# Mutating a nanobody against UPF0250 protein A3E87_08110

Target, the bacterial UPF0250 protein A3E87_08110: MPTEQPSALQFPCEFPIKVIGNNSETFEIEVLTIIKQYVRNLRENAIRTKPSKNSKYLAITITINAQSQQQLDTIYQALNQCPLVQIAL

Starting nanobody, numbered sequentially rather than by an antibody scheme: QVQLQESGGGLVQAGGSLRLSCAASGTGVRISNVGWYRQAPGKERELVAGININDRTLYADSVKSRFTISRDNAKNTVYLQMNSLKPEDTAVYYCAARTLLGGARLYWGQGTQVTVSS

Predicted starting complex, target first:
């Protein structure tokens, strides 16, 4: 799978944003608040969560219909600034 | 354009240590969020350790306390220190990185083999 790298995304595209942080309702709410600032029409099934084995961490995957590289870059910058986000991958 | 090069893999006896490096190169590139992944034959790739732009870290339960991820921003390089290696750590290890600008694109290295003999 890592034998070839994509050179550019073609928009619009479905893009899964993976965010990991401490497992709490506050973390979940903050991540969604950030995403909704830049994405208008999230589908109801766009959000998937998976706690870590010991439930200390929560992984949230939000699949958006990304419209541009700038939209995605802005979202990642905002996630990186959020204190509750351990890492956005 | 960004290129990631992993190094530091090899053959080691159980209980030994290795340090992997992921060096990023490219015009004007600075890596931000980085994950180390591994894939053993016949298994799915799994995230082993991650470090964000603010040096916050996370680790898979299977490697906690044995592996340490760190970064050297001056060298645009991320390291994975692997101590107390076990045969079940045998895998190809890949780094995957985002960049500070254009950070939605995920870049992958070619991988480095780690083999732990009993």

All structures and binding outcomes here are computed predictions, with no affinity measurements behind them.

## Trial 1: N52D

N52D, in the binder's CDR2, is predicted to impair binding severely. The asparagine hydrogen-bonds to the backbone of target Q86 and rests against I87, both in a strand. With aspartate, the complex cannot be placed reliably. The two side chains are similar in shape, so the likely problem is trading a hydrogen-bond donor for a negative charge in a partly buried spot.

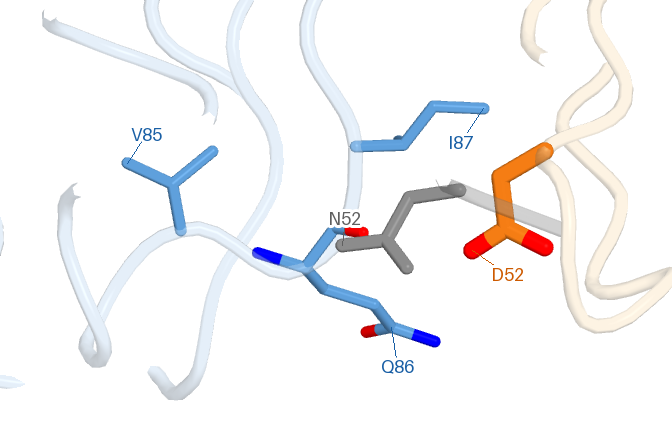
N52D beside target V85, Q86 and I87, with the old side chain gray, the new one orange and target residues blue. Each close-up shows one of several predicted models, with close polar atoms joined by dashes; the discussion ignores those that don't recur across predictions.

## Trial 2: Y107N

With Y107N, in CDR3, the modelled interaction gets weaker. The tyrosine only grazes Q5, near the target's N-terminus, and the asparagine keeps no consistent contact. So small a change in contacts explains little, though the loss of nonpolar surface may matter. The starting design remains the running best.

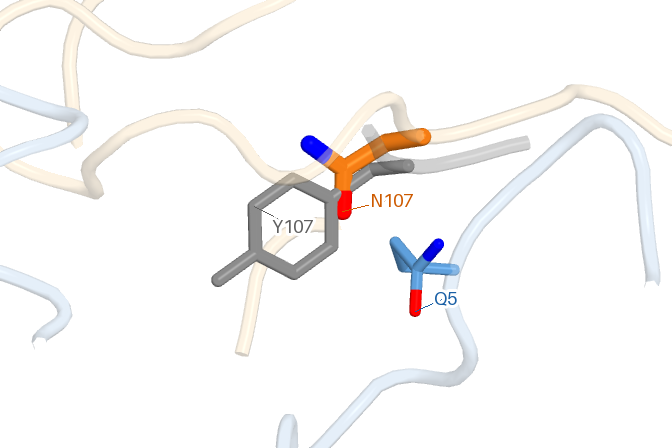
Y107N near target Q5.

## Trial 3: L58Q

L58Q is predicted to weaken binding sharply. This CDR2 leucine lies against target I20, Q86 and I87, and the glutamine variant has no dependable bound arrangement. A patch containing two isoleucines probably offers a polar amide too little in return for the water it must shed.

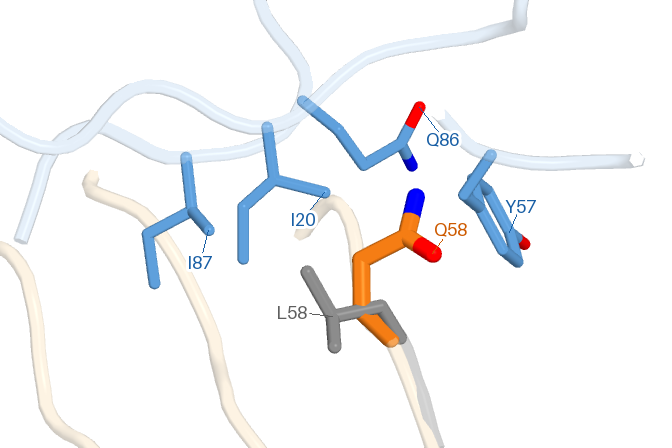
L58Q, laid onto the earlier design's pose, with target I20, Y57, Q86 and I87.

## Trial 4: R56K + L58I

The CDR2 pair R56K + L58I is predicted to impair binding. Binder R56 hydrogen-bonds to the backbone of target C82, P83 and V85 and leans on Q86, while L58 covers the I20 patch. The variant's placement is uncertain. Lysine keeps the charge but lacks arginine's broad array of donors, and isoleucine branches closer to the backbone than leucine. Either difference could be responsible.

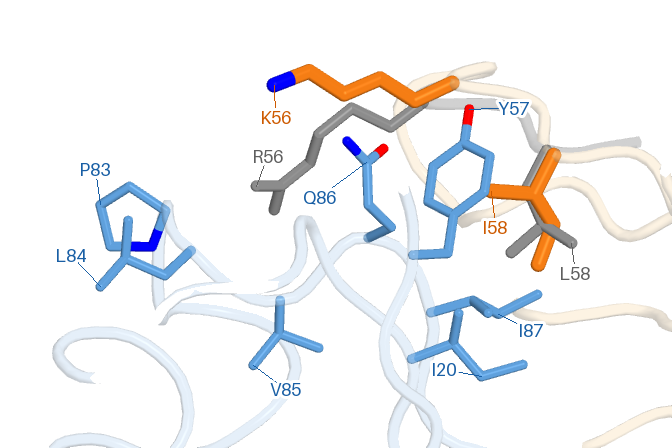
R56K + L58I with target I20, Y57 and P83 through I87.

## Trial 5: R56W

The modelled interaction becomes much weaker with R56W. Arginine's hydrogen bonds to the target backbone at C82, P83 and V85 give way to a complex with no trustworthy geometry. Tryptophan is bulky, uncharged and has only one side-chain donor, so it probably cannot serve that cluster of carbonyls. The starting design still stands.

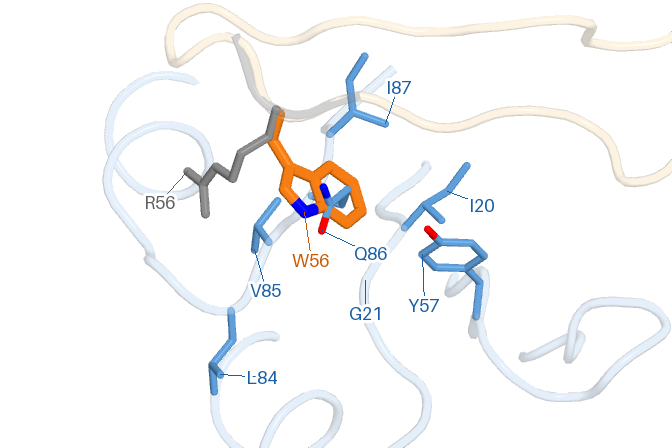
R56W, laid onto the earlier design's pose, with target I20, G21, Y57 and L84 through I87.

## Trial 6: A104Y

A104Y, in CDR3, is predicted to strengthen binding. The alanine touches target F15, L72 and Y76, and its backbone hydrogen-bonds to D73. Tyrosine contacts all four, extends to L9 and Q69, and hydrogen-bonds to Q69. Binder R105 also gains contact with target P6, and binder W108 with target E4.

The ring appears to cover nonpolar surface between helix and strand that a methyl group leaves open. This variant becomes the running best.

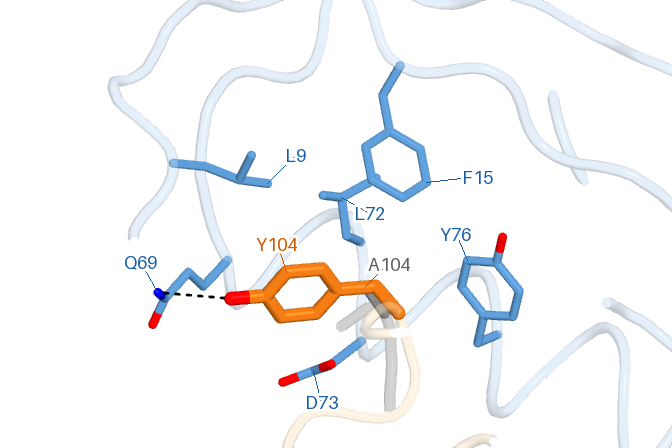
A104Y among target L9, F15, Q69, L72, D73 and Y76.

## Trial 7: Y107I

Adding Y107I is predicted to improve binding. In the running best, Y107 sits against target P6, and isoleucine does the same. The changes lie elsewhere: binder Y104 leaves target L9 for P6 and S7, binder R105 picks up L9, and binder R98 loses its hydrogen bonds to target Y76 and the L89 backbone.

These mixed changes do not clearly explain the gain. Taken with the asparagine result, it suggests that a nonpolar side chain suits position 107. Y107I is carried forward with A104Y.

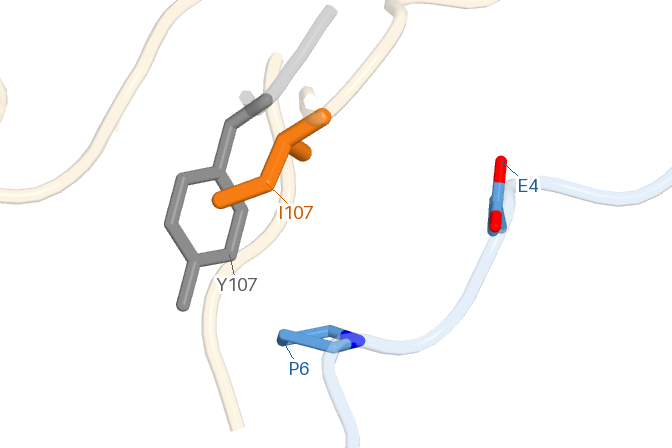
Y107I beside target E4 and P6.

## Trial 8: G103E + L106V

G103E + L106V, both in CDR3, is predicted to weaken binding greatly. G103 uses its backbone to hydrogen-bond with target D73 and the backbone of L9, while L106 meets target L89. The double mutant does not settle into a credible complex. Glutamate adds bulk and negative charge near D73, and valine shortens the reach toward L89, but their effects cannot be separated.

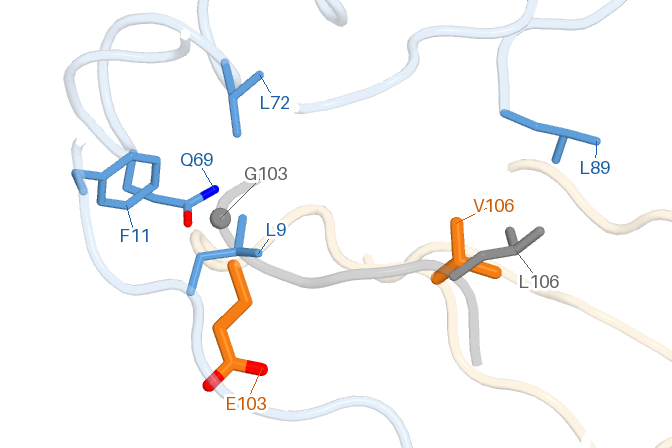
G103E + L106V with target L9, F11, Q69, L72 and L89.

## Trial 9: Y104S

Y104S makes the modelled interaction weaker. In the running best the tyrosine lies along target P6, S7 and A8, a different setting from the one in trial 6. Serine only brushes F15 and Q69. Binder R98 regains its hydrogen bonds to target Y76 and L89, but that apparently does not make up for the ring's broad contact. Y104 stays.

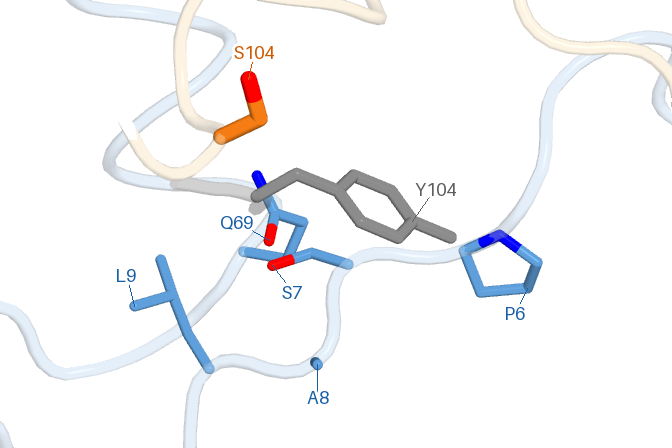
Y104S with target P6 through L9 and Q69.

## Trial 10: N52D

On the running best, which carries A104Y + Y107I, N52D is predicted to impair binding heavily. Asparagine again hydrogen-bonds to the target's Q86 backbone and touches I87, and the aspartate variant again cannot be positioned with confidence. The CDR3 mutations do not seem to relieve the need for a neutral donor here.

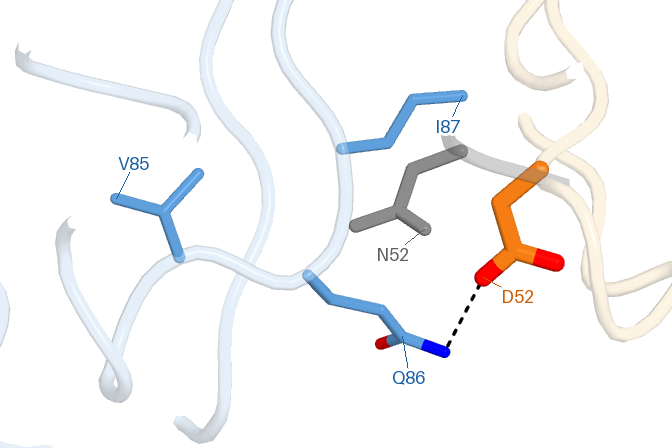
N52D next to target V85, Q86 and I87.

## Trial 11: G103S

A large loss of binding is predicted for G103S. Glycine's backbone hydrogen bonds to target L9 and D73 disappear, and serine holds no lasting contact, although binder R98 recovers its bond to target Y76. Since even this small side chain is costly, the loop probably needs either glycine's close approach or the backbone angles it permits. That could also account for trial 8, without clearing L106V.

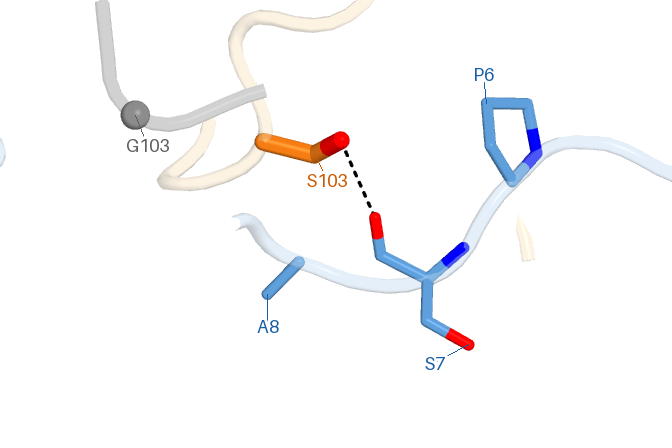
G103S with target P6, S7 and A8, the old binder laid onto the new pose.

## Trial 12: G102I

With G102I, the modelled interaction gets far weaker. This CDR3 glycine makes only marginal contact with target D73, yet isoleucine leaves the binding arrangement unresolved. The lost contact hardly explains so large an effect. A branched side chain may crowd the target helix or distort the loop, so a residue can matter while touching very little.

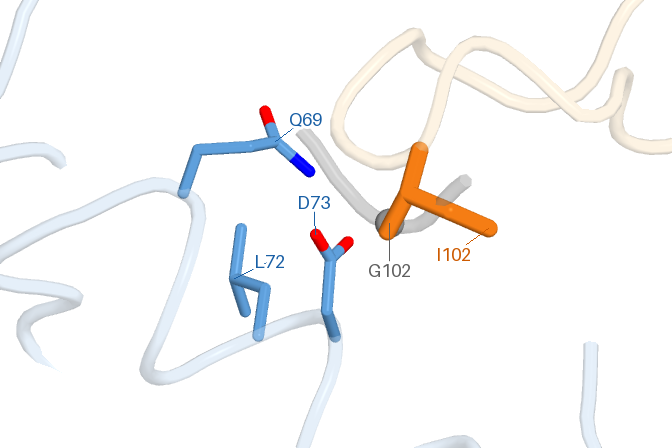
G102I near target Q69, L72 and D73.

## Trial 13: N33S + L101H

Together, N33S + L101H are predicted to strengthen binding. In CDR1, N33 hydrogen-bonds to target N80 and the A88 backbone and touches I87. Serine keeps only the A88 bond. In CDR3, histidine at 101 skims target Q69 and D73 just as leucine does.

Binder N52 now hydrogen-bonds to N80 and rests against Q86, giving up its bond to the Q86 backbone, and framework L47 gains contact with target I20. The smaller serine may make room for N52, but neither mutation is tested alone. Both enter the running best.

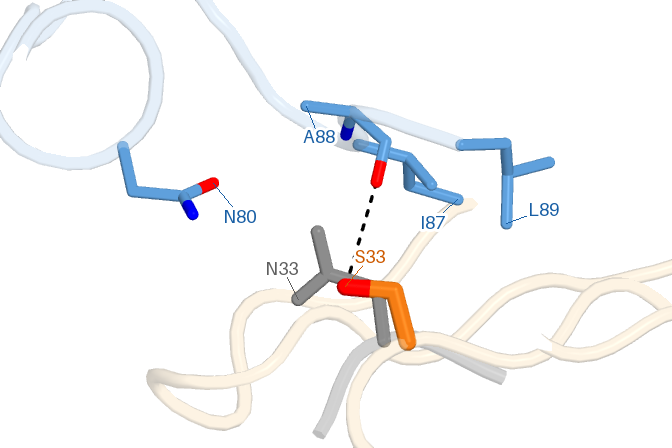
N33S with target N80, I87, A88 and L89.

## Trial 14: Y104S

In this background, Y104S is predicted to impair binding markedly. Tyrosine lies against target S7 and A8, whereas serine scarcely reaches L9 and F15, and the binder shifts on the target. Binder E44 loses its salt bridge to target K50, L47 leaves I20, and N52 loses contact with Q86.

New contacts from binder T57, H101 and G103 to target Q86, Q77 and Q69, respectively, do not compensate. The ring may help hold the whole binder in place, and it is retained.

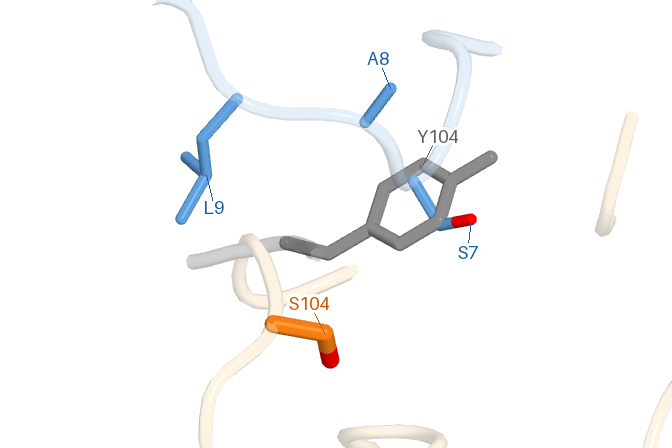
Y104S beside target S7, A8 and L9.

## Trial 15: Y59R + L106Y

The modelled interaction weakens greatly with Y59R + L106Y. At CDR2 position 59, both side chains make only glancing contact with target Y57. At 106, tyrosine keeps leucine's contact with target L89, adds K18 and hydrogen-bonds to the L89 backbone. Binder R56 also gains contact with target P83.

However, binder L58 loses target I87, and binder G102 loses a backbone hydrogen bond to D73. Local gains may therefore come at the expense of the wider fit, though neither mutation can be singled out.

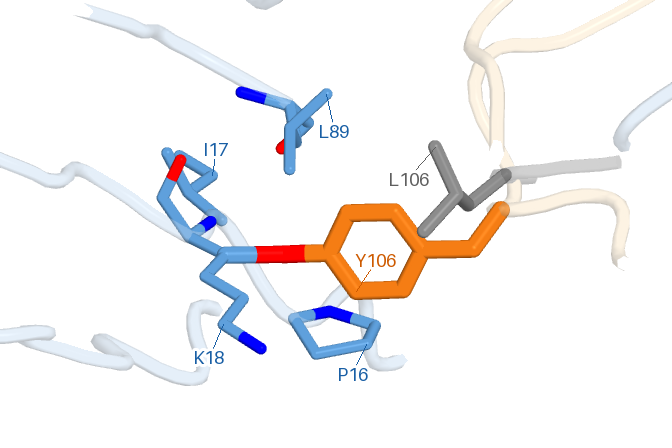
L106Y with target P16, I17, K18 and L89.

## Trial 16: L58F

L58F is predicted to weaken binding. Leucine spans target I20, Y57, Q86 and I87, while phenylalanine keeps only I20 and Y57. Binder K64 gains a hydrogen bond to target Y57, but binder N52 loses its bonds to N80 and the A88 backbone, along with its Q86 contact. The larger ring may push CDR2 off the strand, suggesting that shape matters here as well as hydrophobicity.

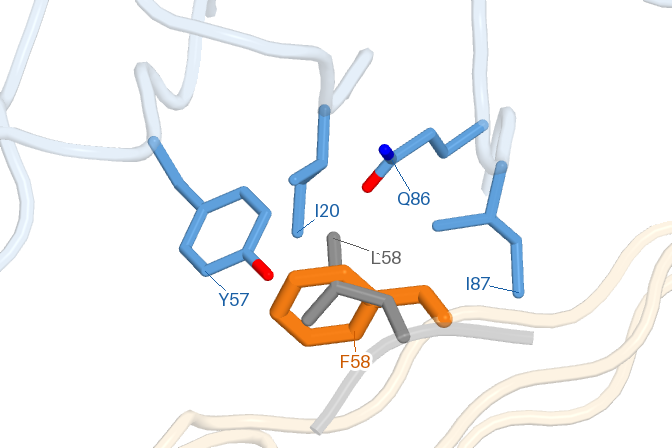
L58F among target I20, Y57, Q86 and I87.

## Trial 17: S33E

S33E is predicted to impair binding drastically. Serine hydrogen-bonds to the backbone of target A88, and the glutamate variant yields no reliable complex. Asparagine and serine are both compact, neutral and able to donate a hydrogen bond. Glutamate is longer and charged, and probably fits poorly against this strand. S33 is kept.

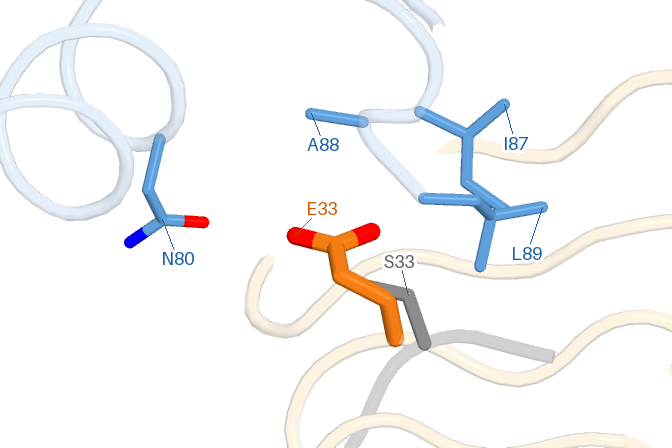
S33E with target N80, I87, A88 and L89.

## What this target wants from a binder

The best design overall comes from trial 13 and carries N33S + L101H + A104Y + Y107I. It is predicted to bind much more strongly than the starting nanobody, through a confidently modelled interface.

Final sequence: QVQLQESGGGLVQAGGSLRLSCAASGTGVRISSVGWYRQAPGKERELVAGININDRTLYADSVKSRFTISRDNAKNTVYLQMNSLKPEDTAVYYCAARTLHGGYRLIWGQGTQVTVSS

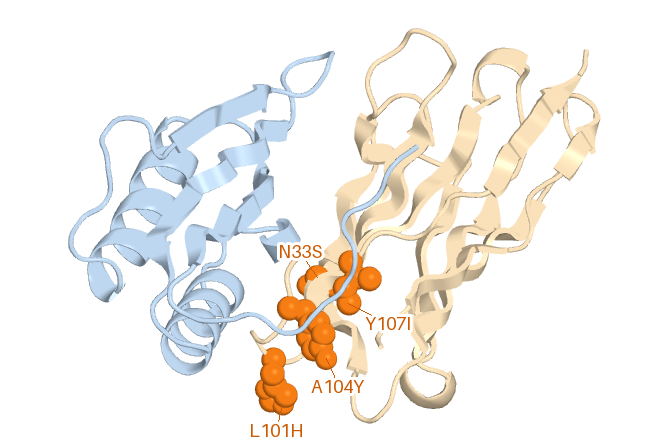
The final complex, with the target pale blue, the binder pale orange and side chains that differ from the start as orange spheres.

Along the target's N80 to L89 segment, the predictions favor hydrogen-bond donors, many directed at the backbone. That means a compact, neutral polar residue at binder position 33, asparagine at 52 and arginine at 56. Leucine at 58 fits the neighboring patch of target I20, Y57, Q86 and I87 better than glutamine or phenylalanine.

In CDR3, they favor glycines at 102 and 103, whose backbones bond to target D73 and L9. Tyrosine at 104 and isoleucine at 107 cover the target's N-terminal loop from P6 to A8, although the tyrosine's exact partners vary between models. Leucine at 106 meets target L89, but is only ever replaced alongside another mutation.

Other contacts in the final model go untested: binder I53 and N54 with target N80, binder R98 with target Y76 and L89, and salt bridges from framework E44 and D61 to target K50 and K56. So does the possible repulsion of binder K43 and K64 by target K53 and K56.

The predictions argue against acidic residues at binder positions 33 and 52, tryptophan at 56, side chains at 102 and 103, and small polar replacements at 104 and 107.